# Designing an antibody Fv against a Methanothrix PepSY domain-containing protein

Target, a PepSY domain-containing protein from Methanothrix: MDAKGAAMAAKKYFQDTKSIIKFIFETISVKRDGDNWEVICLVQDLFEDAGKEFKVIVDSEGAILDVERLSQIPC

Starting heavy and light chains, each numbered sequentially: VH: QVQLVQSGAEVKKPGASVKVSCKASGYTDYYELMHWVRQAPGQGLEWMGYISIIDDAAKYNEKFKGKATMTSDTSASTAYMELSSLRSDDTAVYYCARLPQKSHDGAYWGQGTTVTVSS VL: DIVMTQSPSTLSASVGDRVTITCKASQSISSYLAWYQQKPGKAPKLLISDASKLQSGVPSRFSGSGSGTEFTLTISSLQPDDFATYFCQQYYSLLTTFGQGTKLEIK

Predicted starting complex, target first:
Amino acid sequence: MDAKGAAMAAKKYFQDTKSIIKFIFETISVKRDGDNWEVICLVQDLFEDAGKEFKVIVDSEGAILDVERLSQIPC
Amino acid sequence: QVQLVQSGAEVKKPGASVKVSCKASGYTDYYELMHWVRQAPGQGLEWMGYISIIDDAAKYNEKFKGKATMTSDTSASTAYMELSSLRSDDTAVYYCARLPQKSHDGAYWGQGTTVTVSS
Amino acid sequence: DIVMTQSPSTLSASVGDRVTITCKASQSISSYLAWYQQKPGKAPKLLISDASKLQSGVPSRFSGSGSGTEFTLTISSLQPDDFATYFCQQYYSLLTTFGQGTKLEIK
Repeated sequence: MDAKGAAMAAKKYFQDTKSIIKFIFETISVKRDGDNWEVICLVQDLFEDAGKEFKVIVDSEGAILDVERLSQIPC
Repeated sequence: QVQLVQSGAEVKKPGASVKVSCKASGYTDYYELMHWVRQAPGQGLEWMGYISIIDDAAKYNEKFKGKATMTSDTSASTAYMELSSLRSDDTAVYYCARLPQKSHDGAYWGQGTTVTVSS
Repeated sequence: DIVMTQSPSTLSASVGDRVTITCKASQSISSYLAWYQQKPGKAPKLLISDASKLQSGVPSRFSGSGSGTEFTLTISSLQPDDFATYFCQQYYSLLTTFGQGTKLEIK
């Protein structure tokens, strides 16, 4: 699996888990993480004013190992 | 390790266009956003937008929509920025950069490309 | 847009002085703030990320502090090499913005 394949796997995860089939997906970064891939992405539901940033860990077979929302510090 | 090498200086007349390139070297298994930043003579840094080289998709500072067009060639690890309908106030140094983000705090800047627009 | 406002615009100081430069954000940016040094004709150099994390190879006389909306860059003992313009940058948003800059002049 290459970096583009890892980004597509992360996008598919959000496609499969959302009740709304339309959303904006943007790949922020992809890097090798040992035998896995770290994908940082922005996911925005079509009717929302802002997106949410996520870290997704993808294995060499395209399976999703972890999904973490990158939190902002509460005010 | 990561180096960003930009195309050379350009001198253009008003109304012309220019395309600046930025090649990333040193890595093949790492992709992140490429930002474009301009600096007019004697002035500060002004963010223009970014492109995802892997998605070939850009996001622009509203000020530069219609002026700048950002594209990429993923296979060459190269980002491009085209400026159209050049005016004298487009004279500036244009930088490509990998800037800090929430998951990664490093920065790498290209050497800058001077674009001079004069009649 | 998140507006970053630096003060002062110009700062004159002597070698050995302690100086501070302030950057204010128009909304909370948590700690997602970077400081850069730029010398004439050169690209900016990252000094500090995450408000206070000193970058490798940056002299320890540089330090950063703050969170939320107010941030400072401090040079504890000014050296001749520190003559430059300094910028802050928020990266809380992917739509990143820079402060207008502070020119540090050494007597």

All structures and outcomes here are computed predictions, not experimental measurements.

## CDR-H2 and CDR-H1

Q: Does heavy I53P represent an improvement in binding?

A: Yes, a predicted improvement, and it joins the parent sequence. The isoleucine has no steady target contact, and proline only grazes target K4. However, heavy I54, heavy K102 and light L94 gain packing against target V30, E53 and L42, respectively. Proline's rigid ring may help shape CDR-H2.

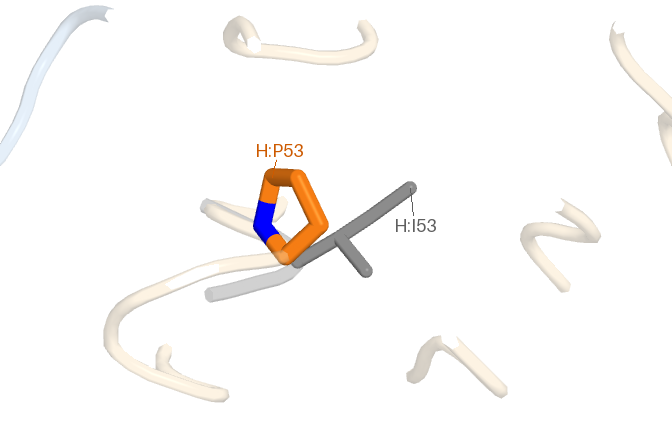
Heavy I53P, with the old side chain gray and the new orange; target residues, blue in other close-ups, are too distant to appear. Only one of the repeated predictions is pictured each time, with dashes for its possible hydrogen bonds; the text goes by what most predictions agree on, which may be fewer bonds.

Q: How does heavy E32Q look for binding?

A: Poor; predicted binding deteriorates sharply. Both side chains rest against target S29 from CDR-H1. Heavy D29 loses its packing with target W37, and gains elsewhere, including a salt bridge from heavy D56 to target K4, do not compensate. Since glutamine is similar in size, the missing charge may matter.

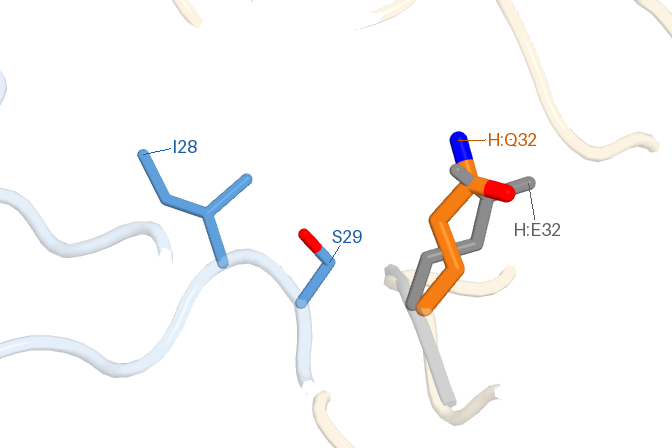
Heavy E32Q beside target I28 and S29.

Q: Weaker or stronger: the design with heavy E32V?

A: Weaker, as modelled. Valine still meets target S29, so the contacts offer no explanation. Both replacements remove a negative charge, which may complement nearby target K31.

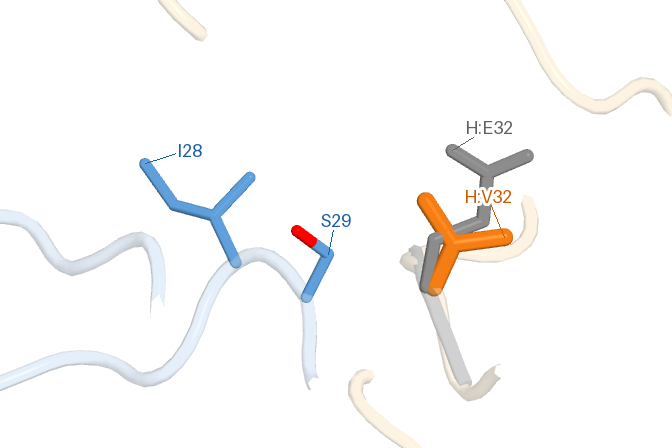
Heavy E32V beside target I28 and S29.

Q: Does heavy Y30Q leave binding intact?

A: No, it impairs predicted binding. Glutamine keeps the packing against target K31, which gains a salt bridge with heavy E32, but heavy D29 loses its backbone hydrogen bond to target R32. The aromatic ring may help align CDR-H1 with this target strand.

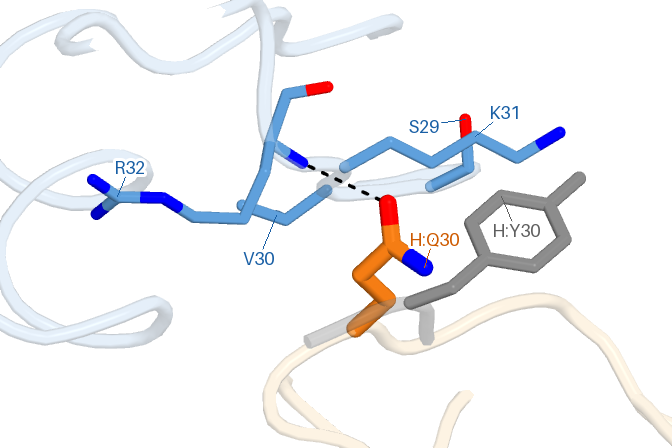
Heavy Y30Q with target S29, V30, K31 and R32.

## CDR-H3, CDR-H2 and CDR-L3

Q: Is heavy H104D an improvement in binding?

A: Yes, computed binding improves, and the edit is carried forward. Neither residue at this CDR-H3 position holds a steady target contact, so direct interactions do not explain the gain. A longer-range effect of the negative charge is possible.

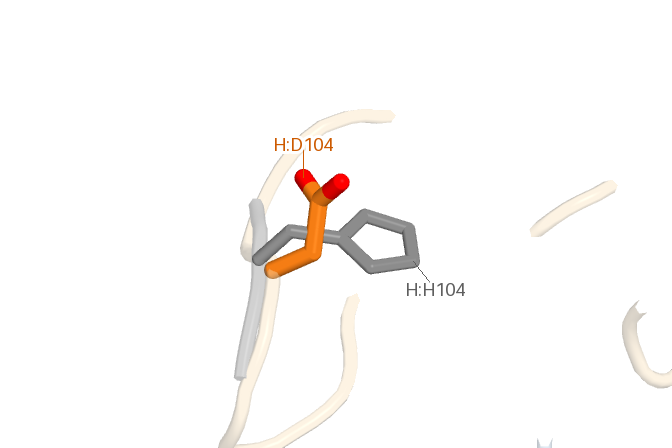
Heavy H104D, with no target residue near enough to draw.

Q: How does binding look with heavy K59R?

A: Unremarkable, with predicted binding about the same, so the parent sequence keeps lysine. Both residues form a salt bridge from CDR-H2 to target E26, suggesting that either positive group serves.

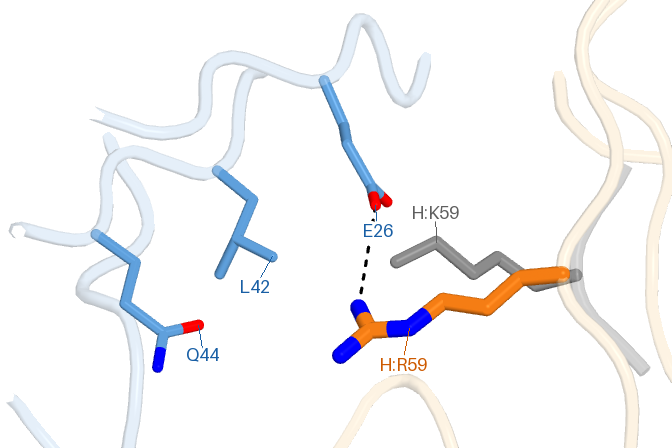
Heavy K59R with target E26, L42 and Q44.

Q: Weaker or stronger: the design with light Y92L?

A: Neither, by prediction, and tyrosine stays. Its ring in CDR-L3 lies against target Q72, whereas leucine only brushes target E53 and Q72. That aromatic packing appears to add little here.

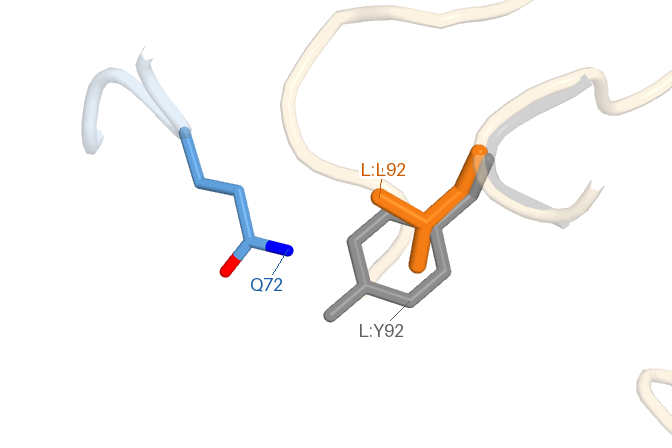
Light Y92L beside target Q72.

## CDR-H2 at target T27

Q: Does heavy D55L leave binding intact?

A: No, it severely impairs modelled binding. Aspartate hydrogen-bonds to both the backbone and side chain of target T27, while nonpolar leucine retains only the packing. Heavy S52 also loses its bond to that backbone, and the salt bridges from heavy K59 to target E26 and heavy D29 to target R32 disappear.

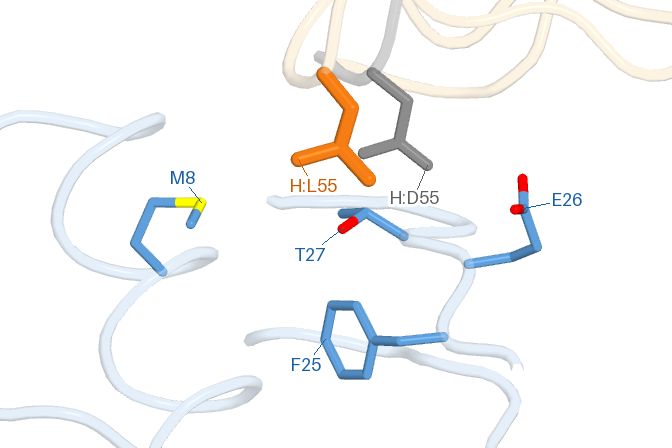
Heavy D55L with target M8, F25, E26 and T27.

Q: Does heavy D55T improve binding to the target?

A: No, it is a large predicted regression. Threonine makes no lasting target contact, and the heavy S52 and K59 interactions are again lost. Polarity alone seems insufficient: a hydroxyl on a branched side chain may not reach where the carboxylate does.

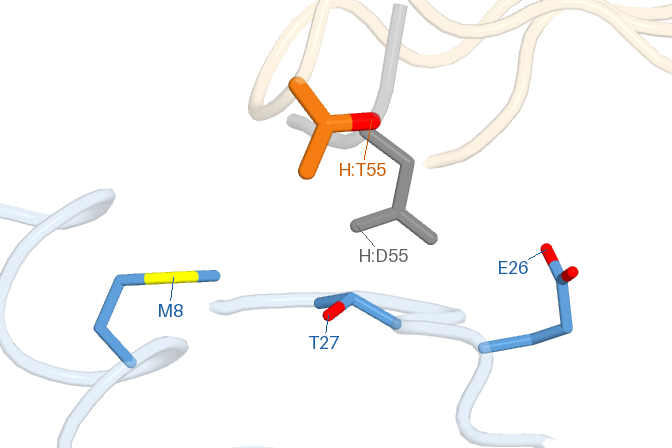
Heavy D55T with target M8, E26 and T27.

Q: How does heavy D55E look for binding?

A: Poor; computed binding deteriorates. Glutamate preserves the charge and the hydrogen bonds to target T27, and adds packing against target E26. Yet heavy S52 loses its bond to the target T27 backbone, so the extra length probably disturbs the local fit.

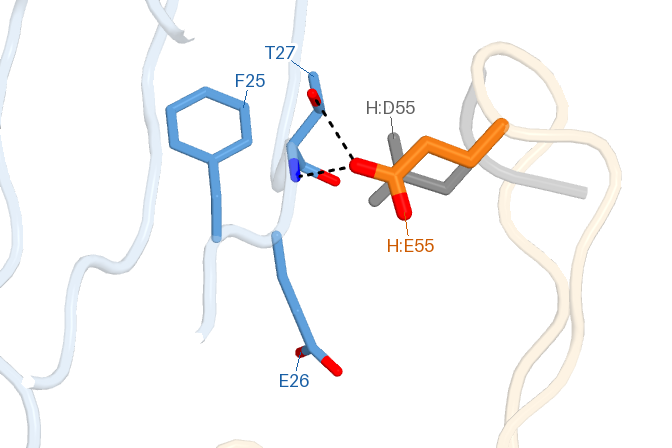
Heavy D55E with target F25, E26 and T27.

## The CDR3 loops and the target's C-terminal strand

Q: Weaker or stronger: the design with light L94P?

A: Weaker, according to the prediction. Leucine nestles against target I28 and L42, while proline meets target I28 and I73. Despite new contacts elsewhere, heavy D29 loses its packing and salt bridge with target R32. Leucine may cover this hydrophobic patch better, or proline may constrain the loop unfavorably.

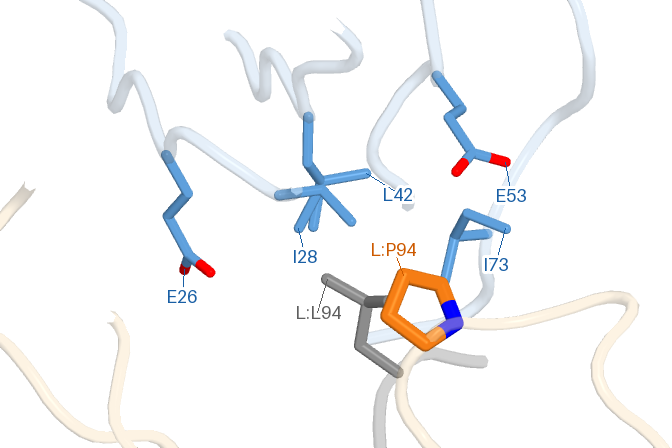
Light L94P with target E26, I28, L42, E53 and I73.

Q: Does heavy K102H leave binding intact?

A: Yes, and it is predicted to improve it, so the edit enters the parent sequence. Lysine leans against target E53, whereas histidine hydrogen-bonds to target S71 and packs against target I73. Heavy S103 trades packing with target I40 for a hydrogen bond to target E53. The compact, polar ring seems to suit a strand offering both a hydroxyl and a hydrophobic side chain.

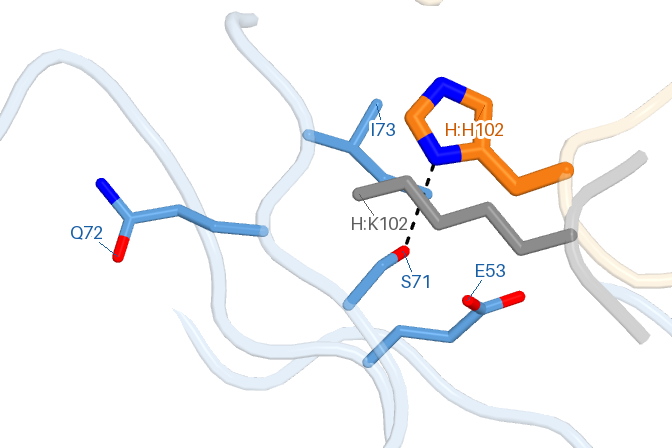
Heavy K102H with target E53, S71, Q72 and I73.

## The heavy loops along target E26 to R32

Q: Does heavy Y31T represent an improvement in binding?

A: No, a large computed regression. Tyrosine packs against target A3 in the helix and pairs backbone to backbone with target V30. Threonine still hydrogen-bonds to that backbone but gives up the helix contact, and heavy D29 loses its hold on target R32. The large ring may seat CDR-H1 between helix and strand.

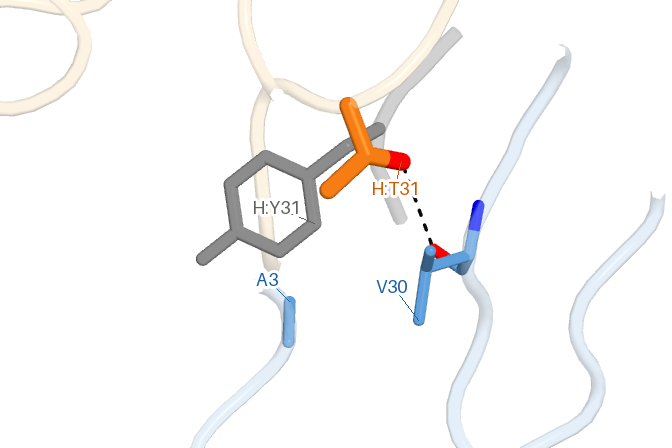
Heavy Y31T beside target A3 and V30.

Q: How does binding look with heavy D55Q?

A: Poor; it is expected to weaken. Glutamine bonds to the backbone of target F25 and T27 but loses aspartate's hydrogen bond to the target T27 side chain. Glutamine and glutamate both keep a bond to this strand, which may explain why they cost less than leucine or threonine.

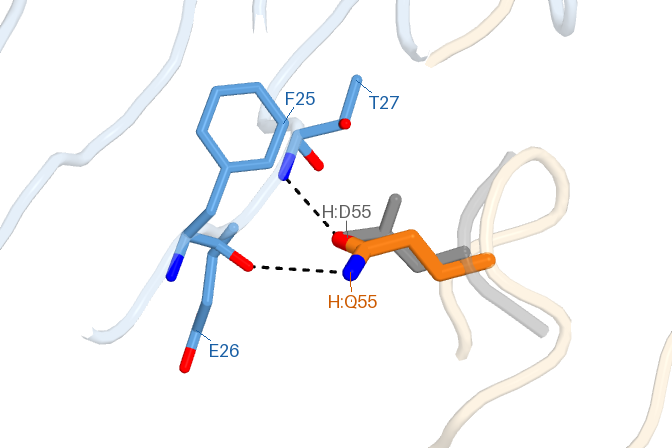
Heavy D55Q with target F25, E26 and T27.

Q: Weaker or stronger: the design with heavy D29V?

A: Far weaker, as modelled. Aspartate forms a salt bridge and a backbone hydrogen bond with target R32, and packs against target R32 and W37. Valine sustains none of these. The charge pairing probably helps hold the backbones together.

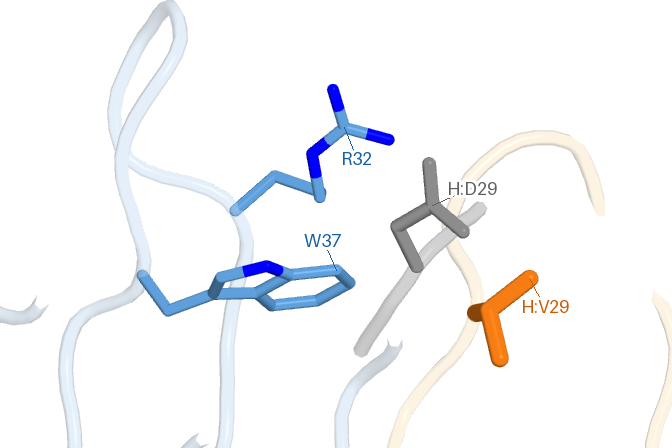
Heavy D29V beside target R32 and W37.

## The whole interface

The best design carries heavy I53P/K102H/H104D. It is predicted to bind far better than the starting design, with a confidently modelled interface.

Its sequence: VH: QVQLVQSGAEVKKPGASVKVSCKASGYTDYYELMHWVRQAPGQGLEWMGYISPIDDAAKYNEKFKGKATMTSDTSASTAYMELSSLRSDDTAVYYCARLPQHSDDGAYWGQGTTVTVSS VL: DIVMTQSPSTLSASVGDRVTITCKASQSISSYLAWYQQKPGKAPKLLISDASKLQSGVPSRFSGSGSGTEFTLTISSLQPDDFATYFCQQYYSLLTTFGQGTKLEIK

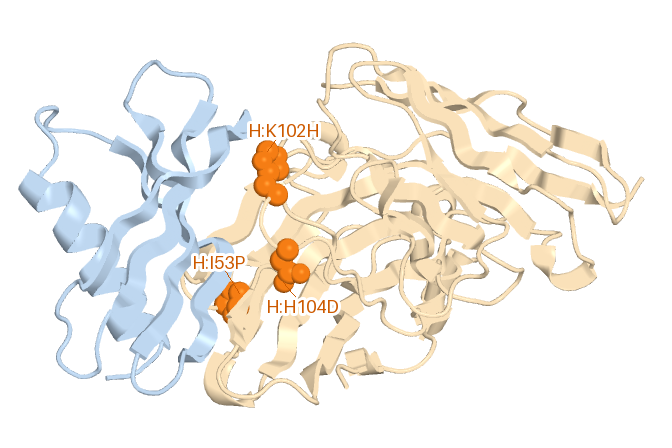
The final complex, with the target pale blue, the binder pale orange and the heavy I53P/K102H/H104D side chains as orange spheres.

The predictions favor a binder that follows the target strand from E26 to R32 with well-placed hydrogen bonds and complementary charges. Heavy 29 calls for aspartate opposite target R32, heavy 55 for a short carboxylate at target T27, and heavy 59 accepts lysine or arginine opposite target E26. Aromatic rings are preferred at heavy 30 and 31, as is glutamate at heavy 32, although it has no steady contact in the final design.

Around that strand, the models favor hydrophobic packing by heavy I54 against the target helix and by light L94 against target L42 and I73, with histidine at heavy 102 reaching target S71 and I73. Proline at heavy 53 and aspartate at heavy 104 help with little or no direct contact, while light 92 tolerates leucine.

The predictions argue against neutralizing heavy D29 or E32, replacing heavy Y30 or Y31 with smaller polar residues, placing proline at light 94, or exchanging heavy D55 even for glutamate.